Designing a minibinder against a histidine phosphatase family protein

A protein surface that mixes exposed hydrophobic side chains with open stretches of backbone poses a double problem. A binder has to cover the oily groups closely enough to displace water, while leaving the backbone's polar groups with hydrogen-bond partners. The site in this study, on a histidine phosphatase family protein from the Terrabacteria group, was of this kind, and much of it was built from loops.

Target sequence: MATELYLVRHGEAVANIEPVIGGMRGDRGLTSRGREQCRLLEHRLSRRPMHVDRLVSSTLPRALETAEYVARALGLPVLHDEGLHELRPGEADGLTVQQWRDLYRVGEEPPGTRESYRVFSPGGESWATFLARAGGALTQLVTRHRDETVVAVCHAGIVEASFALAFGLGASAHRVDCAPTNTSLTHWRHRLGPCGEPLWTLVTFNDASHLTNSVLPESPAQDAVPLHGDDRAGTGEERASSTARP

Starting minibinder, 92 residues: MEELRRRAAQGDFDAYEALFRIARENPDEYQAELQQWLFDSPAANLGYAIFKLMSIYLQALEEGDEERAEQLRELLEAFIQAYREIMREEAQ

The predicted pose of the binder on its target:
Amino acid sequence: MATELYLVRHGEAVANIEPVIGGMRGDRGLTSRGREQCRLLEHRLSRRPMHVDRLVSSTLPRALETAEYVARALGLPVLHDEGLHELRPGEADGLTVQQWRDLYRVGEEPPGTRESYRVFSPGGESWATFLARAGGALTQLVTRHRDETVVAVCHAGIVEASFALAFGLGASAHRVDCAPTNTSLTHWRHRLGPCGEPLWTLVTFNDASHLTNSVLPESPAQDAVPLHGDDRAGTGEERASSTARP
Amino acid sequence: MEELRRRAAQGDFDAYEALFRIARENPDEYQAELQQWLFDSPAANLGYAIFKLMSIYLQALEEGDEERAEQLRELLEAFIQAYREIMREEAQ
């Protein structure tokens, strides 16, 4: 018995291109480029139908906006799952990255893997506590939907957490820079082995073929929106304006 | 094999691919050596991920699935870089 899990990273959001921390308060939705990415994804899913039993989404506005396009193509309602939120920023929600650094990154920063246990700001998550929540949410999706196909609209951090879950990586795995393209699909197959052990098979990573040969509105250069221990999370190298941007 | 391992330790993707092809073609002679090189390390979980992902990548190449192979290569390069960074730090 297998669960097919498709992780869809939301379309390009304002928080991907402006130095604003995008929790529930800071989320200002998709850019015009993000909405066009979502239209291309909707078109792809309409022309190449796949059997999908469940459509689930993070409740952050950028994910819900993306999920509306997917819902139209699939003919499914959008079920909500707050466990699929990106790393929760706490008090820093809505601040600029510079304001966040000035308030919460004063003094020496812990090296390497210890940074992964430092909370983003009061009331928020560290990378380690985020991995625990995301891993739990992903585990619940695959165990509640055996023999089903689930599409989950979520975030770059959730895709990264799926690798940590599937390969047994700890918080130090935050060094792996594998952020997927906005609106891409990452496909996991999950089943239980003979001893009840989880077996994760990566079928496809970062499938953004609907974006190939398309003219998209240009995105300006952006500063990284820091996840704990990695300043590049959620921005990736796909948006270059100069060679030396943090 | 030693020269390829040296190049792979520097992050050379083509050296990783060559090592895995040799091990697939000569499993009795080289498969255990390759696994030991990757898994007997402070970064063993990343070594395991590289092992699994390379197997999928080589399968995609054999099937002629160039788009999937390209996506897997990008992912593998990120894992290889992370593995290299941990191995350099632990060698200090």
């Amino acid at each position: 018995m297998a669960t097919e899990l498709y992780l869809v990273r939301h379309g390009e959001a304002v928080a991907n291109i402006e130095p604003v921390i995008g929790g529930m308060r800071g989320d200002r939705g998709l850019t015009s480029r993000g909405r066009e990415q979502c239209r291309l994804l909707e078109h792809r899913l309409s022309r190449r139908p796949m059997h999908v039993d469940r459509l689930v989404s993070s409740t952050l506005p950028r994910a819900l906006e993306t999920a509306e396009y997917v819902a139209r193509a699939l003919g499914l309602p959008v079920l909500h799952d707050e466990g699929l939120h990106e790393l929760r920023p706490g008090e820093a929600d809505g601040l600029t990255v510079q304001q966040w650094r000035d308030l919460y990154r004063v003094g020496e920063e812990p090296p390497g893997t210890r940074e992964s246990y430092r909370v983003f700001s009061p009331g928020g998550e560290s990378w380690a506590t985020f991995l625990a929540r995301a891993g739990g949410a992903l585990t619940q999706l695959v165990t509640r939907h055996r023999d089903e196909t689930v599409v989950a609209v979520c975030h770059a951090g959730i895709v990264e957490a799926s690798f940590a879950l599937a390969f047994g990586l700890g918080a130090s795995a935050h060094r792996v820079d594998c952020a997927p393209t906005n609106t891409s699909l990452t496909h996991w197959r999950h089943r239980l082995g003979p001893c009840g052990e989880p077996l994760w098979t990566l079928v496809t990573f970062n499938d953004a073929s609907h974006l190939t040969n398309s003219v998209l509105p240009e995105s300006p250069a952006q500063d990284a929106v820091p996840l704990h221990g990695d300043d590049r999370a959620g921005t990736g190298e796909e948006r270059a304006s100069s060679t030396a941007r943090p | 094999m030693e020269e390829l391992r040296r190049r792979a330790a520097q992050g050379d993707f083509d050296a990783y691919e060559a090592l895995f092809r040799i091990a697939r073609e000569n499993p009795d002679e080289y498969q255990a050596e390759l696994q030991q090189w990757l898994f007997d390390s402070p970064a063993a979980n990343l070594g395991y991920a590289i092992f699994k992902l390379m197997s999928i990548y080589l399968q995609a190449l054999e099937e002629g699935d160039e788009e999937r192979a390209e996506q897997l290569r990008e992912l593998l390069e990120a894992f290889i870089q992370a593995y290299r960074e941990i191995m350099r730090e632990e060698a200090q």

The starting binder met the target with its fourth and fifth helices. On helix 4, L46 lay against target L169, while A49 and L53 met target F167. On helix 5, L75 contacted target F163, C178 and F205, and F79 contacted target F163, F167 and V176. Polar contacts flanked this patch.

All structures and binding effects here were computed rather than measured, so they may be mistaken. Each variant carried one change to the binder and was compared with the baseline, meaning the best design up to that point.

1. R68Y was predicted to be deleterious. In the starting design, R68 on helix 5 formed a hydrogen bond to the backbone of target V203, in a strand. Tyrosine is more rigid than arginine and lacks its charge, but the variant could not be placed reliably on the target, so the fate of that bond was unclear. The starting design remained the baseline.

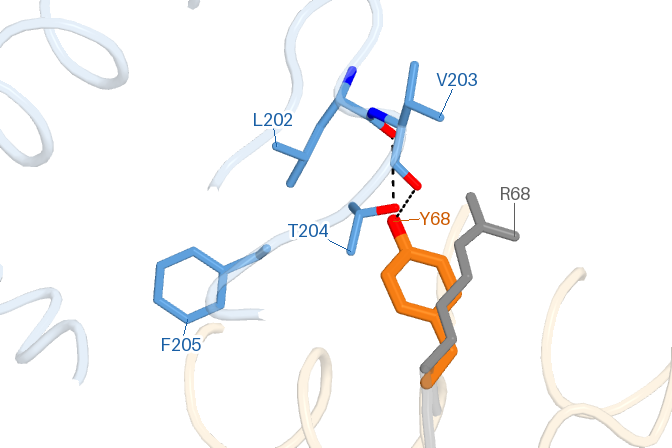
Binder change R68Y, with the old side chain in gray, the new one in orange and target L202, V203, T204 and F205 in blue. Only one of the repeated predictions is pictured each time, with dashes for its possible hydrogen bonds; a bond that most other predictions lack is treated as absent in the text.

2. The predicted effect of Q71V was negative. Q71, on helix 5, had been hydrogen-bonded to the backbone of target N206. Valine is shorter, has no polar group in its side chain and is less comfortable in a helix. Any of these may have mattered, as no dependable model of the complex emerged. Q71 was retained.

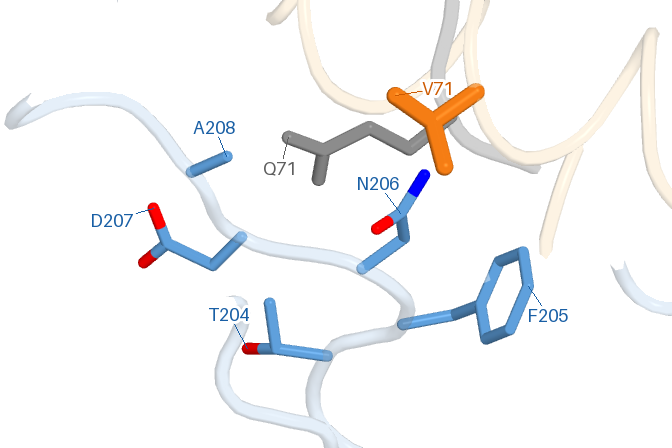
Binder change Q71V beside target T204, F205, N206, D207 and A208.

3. L46P was predicted to be strongly deleterious and was dropped. The leucine on helix 4 had rested against target L169, and with proline the binding arrangement became uncertain. Proline offers less hydrophobic reach and lacks the backbone NH that a helix normally uses, so it could have disturbed both the contact and the helix behind it.

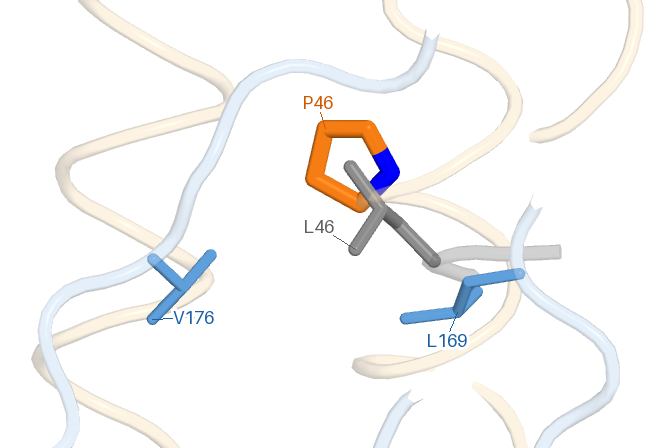
Binder change L46P with target L169 and V176.

4. N45Y had a large negative predicted effect. N45, on helix 4, had made a hydrogen bond to the backbone of target G168. The tyrosine variant yielded no trustworthy placement, though one plausible reading was that a bulky ring did not fit so near the target's main chain. The baseline was unchanged.

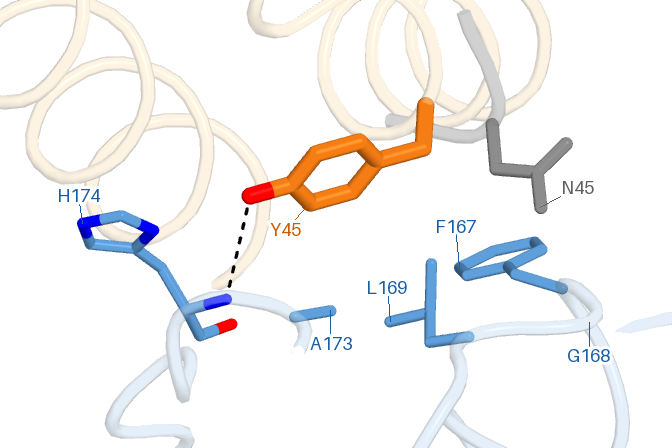
Binder change N45Y with target F167, G168, L169, A173 and H174.

5. E74R was predicted to be strongly beneficial. The glutamate on helix 5 had only grazed target N206, whereas arginine formed a hydrogen bond to the backbone of target A179, in a loop. Arginine is long and can donate to a backbone carbonyl, which a charged glutamate cannot. Nearby, binder Q71 gained packing against target F205 and N206 and a hydrogen bond to N206, suggesting that this part of the helix had become better seated. E74R was carried into the new baseline.

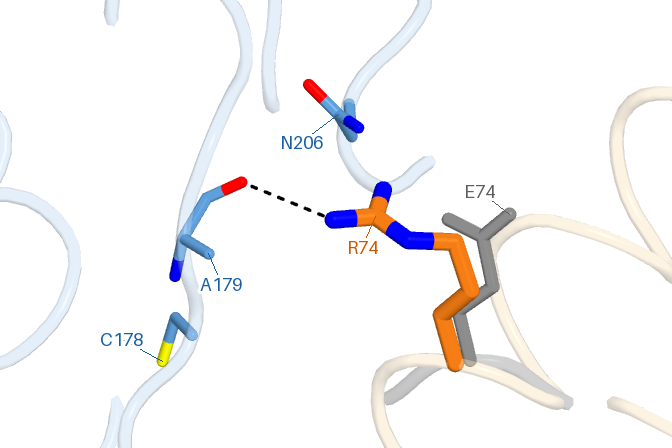
Binder change E74R with target C178, A179 and N206.

6. R68Y, now made alongside E74R, was predicted to be strongly deleterious. Arginine had bonded to the backbone of target V203. Tyrosine made hydrogen bonds to the backbone of target L202 and V203 and lay against V203 and T204. These seemingly richer contacts did not explain the result, and R68 stayed.

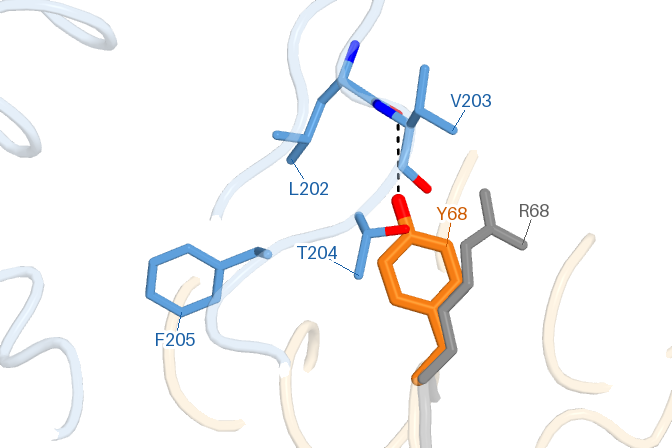
Binder change R68Y beside target L202, V203, T204 and F205.

7. For L46A, the predicted effect was large and negative. Alanine cut the side chain that had met target L169 down to a methyl group, and the binder's position could no longer be assigned with confidence. Because alanine suits helices well, this pointed to lost hydrophobic contact as a cost shared with L46P. The baseline kept its leucine.

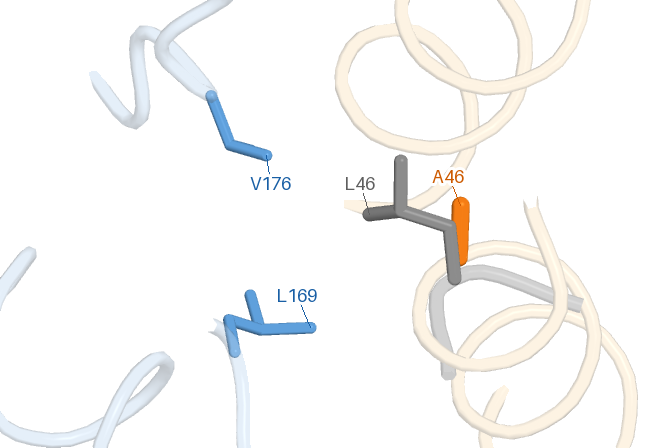
Binder change L46A, with the variant superimposed on the earlier design's pose, beside target L169 and V176.

8. E89D was predicted to be neutral. E89, near the end of helix 5, had formed a salt bridge with target R175 in the starting design, but in the current baseline it was hydrogen-bonded to target H174. Aspartate preserved that bond and the negative charge on a shorter side chain. The change was not adopted.

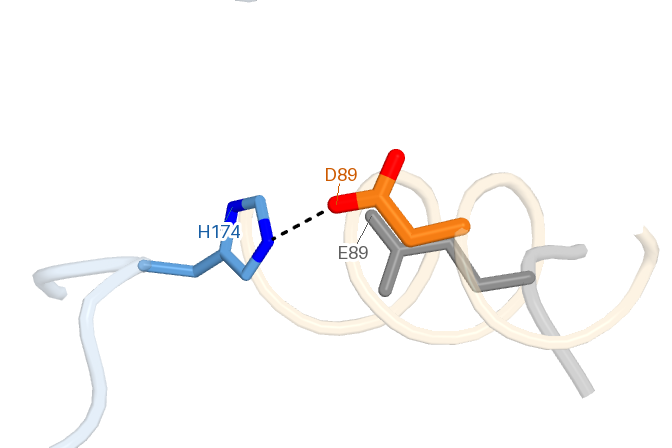
Binder change E89D with target H174.

9. E89Y was also predicted to be neutral. Tyrosine gave up the charge and the hydrogen bond to target H174, leaving only a glancing contact with that residue. The bond therefore seemed to be worth little, perhaps because water can readily replace a polar partner at the rim of an interface. E89 stayed in the baseline.

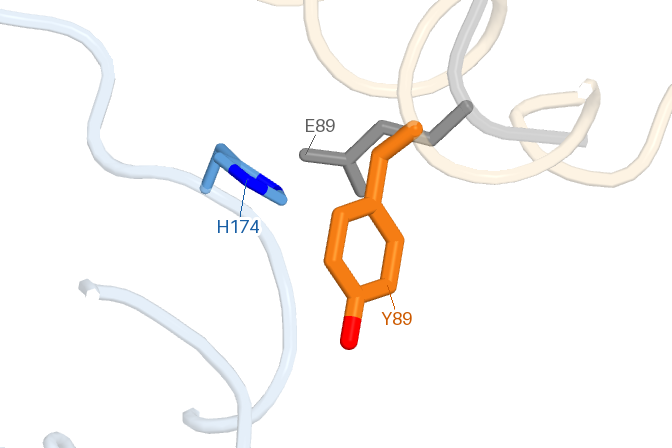
Binder change E89Y with target H174.

10. The predicted effect of N45G was positive. Glycine lost the hydrogen bond to the backbone of target G168 and merely brushed target L169, so no new contact accounted for the gain. Taken with N45Y, the result suggested that space was tight here and that a small residue was worth more than the asparagine's bond. The baseline became N45G+E74R.

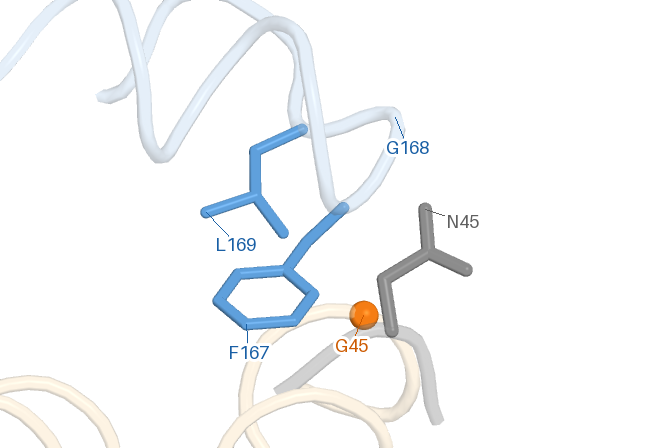
Binder change N45G with target F167, G168 and L169.

11. A49L was predicted to be strongly deleterious. A49, one turn along helix 4 from positions 45 and 46, sat against F167 on a target helix. Leucine is normally a good partner for an aromatic ring, yet this variant had no well-defined binding mode. Where a methyl group already reached the target, a larger side chain probably held the surfaces apart. Alanine was kept.

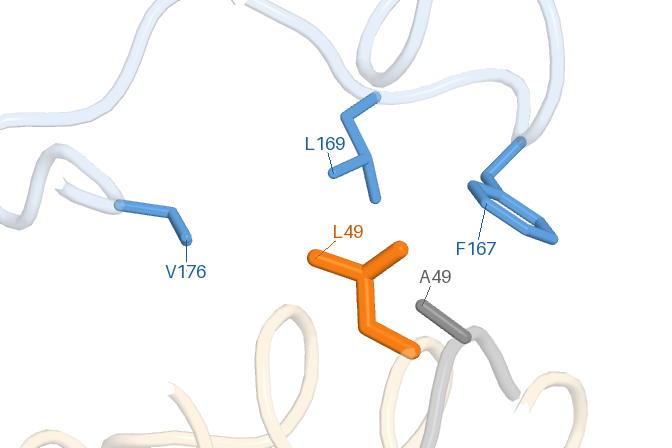
Binder change A49L with target F167, L169 and V176.

12. L46V had a negative predicted effect and was set aside. Valine stayed hydrophobic but, being shorter than leucine, scarcely reached target L169. The penalty was milder than with alanine or proline, and all three results fitted the idea that this position needed a nonpolar side chain long enough to span the gap to the target loop.

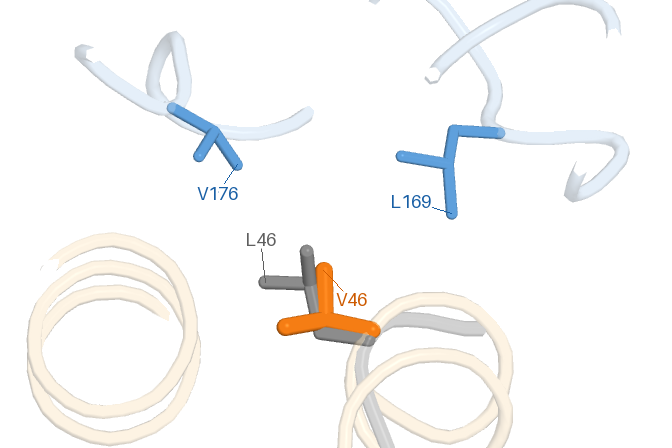
Binder change L46V with target L169 and V176.

13. R68V was predicted to be deleterious. The hydrogen bond to the backbone of target V203 disappeared, and valine made only marginal contact with target T204. Tyrosine had fared worse on the preceding baseline despite bonding to this strand, so hydrogen bonding alone could not explain the preference for arginine. Its charge or flexibility may have contributed, and it was again retained.

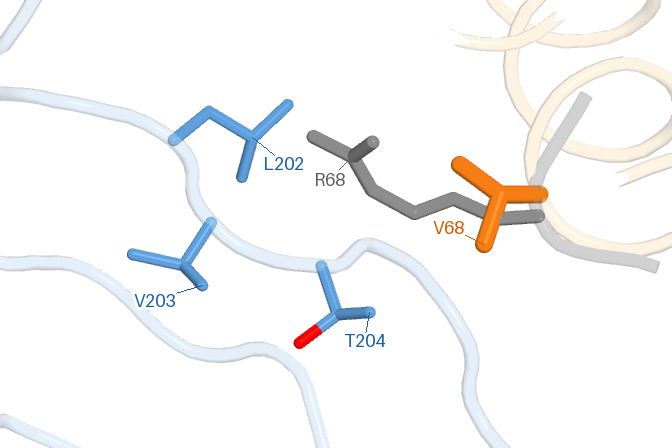
Binder change R68V with target L202, V203 and T204.

14. The predicted effect of L53R was strongly negative. L53, on helix 4, had helped cover target F167, and the arginine variant could not be positioned with any certainty. A likely cause was the cost of pulling a charged group out of water and into a hydrophobic patch. The baseline kept L53.

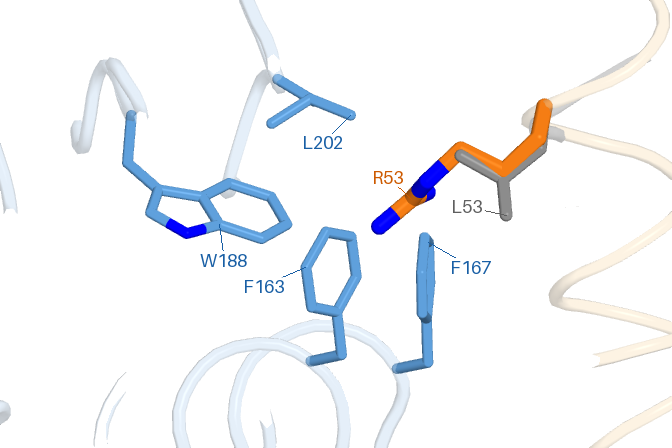
Binder change L53R, with the variant superimposed on the earlier design's pose, beside target F163, F167, W188 and L202.

15. Q71H was predicted to be strongly deleterious and was not kept. In the baseline, Q71 lay against target F205 and N206 and was hydrogen-bonded to N206. Histidine retained only the packing against N206. Although histidine can form hydrogen bonds, its rigid ring apparently could not put a donor or acceptor where glutamine's flexible amide had been.

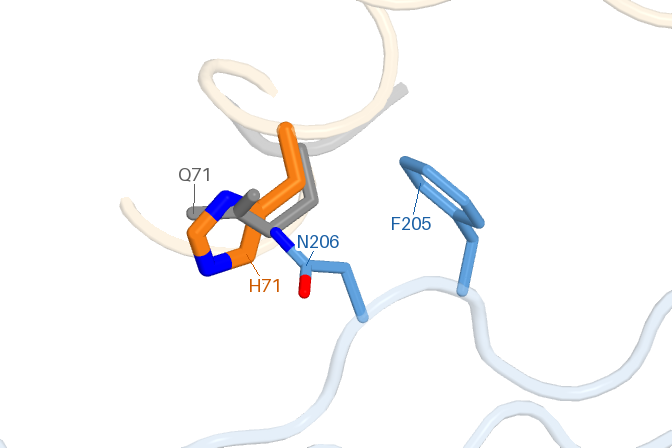
Binder change Q71H with target F205 and N206.

16. For Q71L, the predicted effect was negative. Leucine likewise touched target N206 while losing the hydrogen bond and the contact with target F205, and the contacts did not show why it cost less than histidine. With valine, histidine and leucine all disfavored, the position appeared to need glutamine's combination of reach and polarity. Q71 remained.

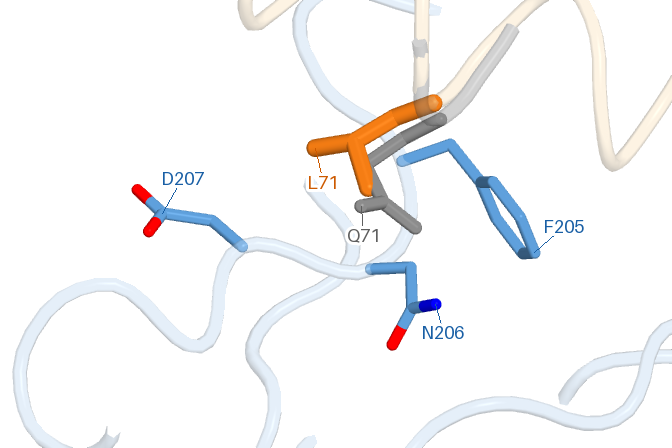
Binder change Q71L with target F205, N206 and D207.

17. I86Q was predicted to be beneficial. In the baseline, I86 on helix 5 leaned on target H174. Glutamine instead lay against target A173 and formed a hydrogen bond to the backbone of H174, so an amide seemed to suit this loop better than a pure hydrocarbon did. Elsewhere, binder A82 gained contact with target H174 and V176, while binder Y48 lost contact with target F167 and binder E89 lost its bond to target H174, which had already looked dispensable. I86Q was carried forward.

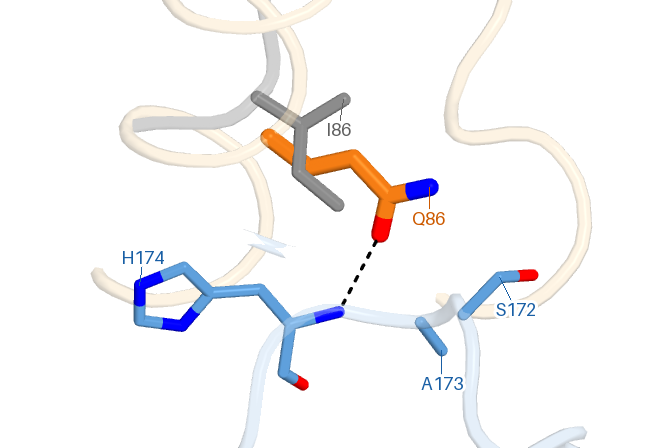
Binder change I86Q with target S172, A173 and H174.

The best design overall was N45G+E74R+I86Q. Together these changes had a large positive predicted effect relative to the start, and the interface was modelled with confidence. The bond from binder R74 to target A179 was not evident in this last model, so that detail deserves caution.

Final sequence: MEELRRRAAQGDFDAYEALFRIARENPDEYQAELQQWLFDSPAAGLGYAIFKLMSIYLQALEEGDEERAEQLRRLLEAFIQAYREQMREEAQ

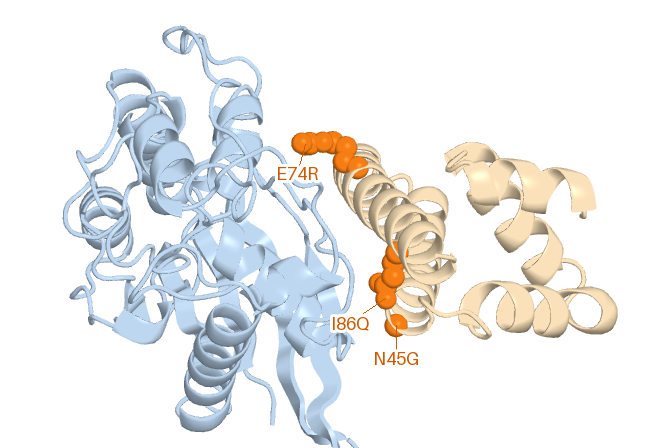
The whole final complex, with the target in pale blue, the binder in pale orange and the side chains that differ from the start as orange spheres.

For this target, the predictions favored a binder that covered the hydrophobic patch with closely sized side chains. Helix 4 did best with leucine at 46 to reach target L169, alanine at 49 and leucine at 53 against target F167, and glycine at 45. On helix 5, L75 and F79 covered target F163, F167, V176, C178 and F205 in both the starting and final models, although neither was varied.

Around that patch, the predictions favored long, flexible polar residues on the binder: arginine at 68 facing the target strand at V203, glutamine at 71 beside target F205 and N206, arginine over glutamate at 74, and glutamine at 86 for the backbone of target H174. Position 89 tolerated both replacements tried. The predictions argued against bulk at 45 or 49, a shorter side chain or proline at 46, a charged residue such as arginine at 53, and swapping R68 or Q71 for a ring or a branched hydrocarbon.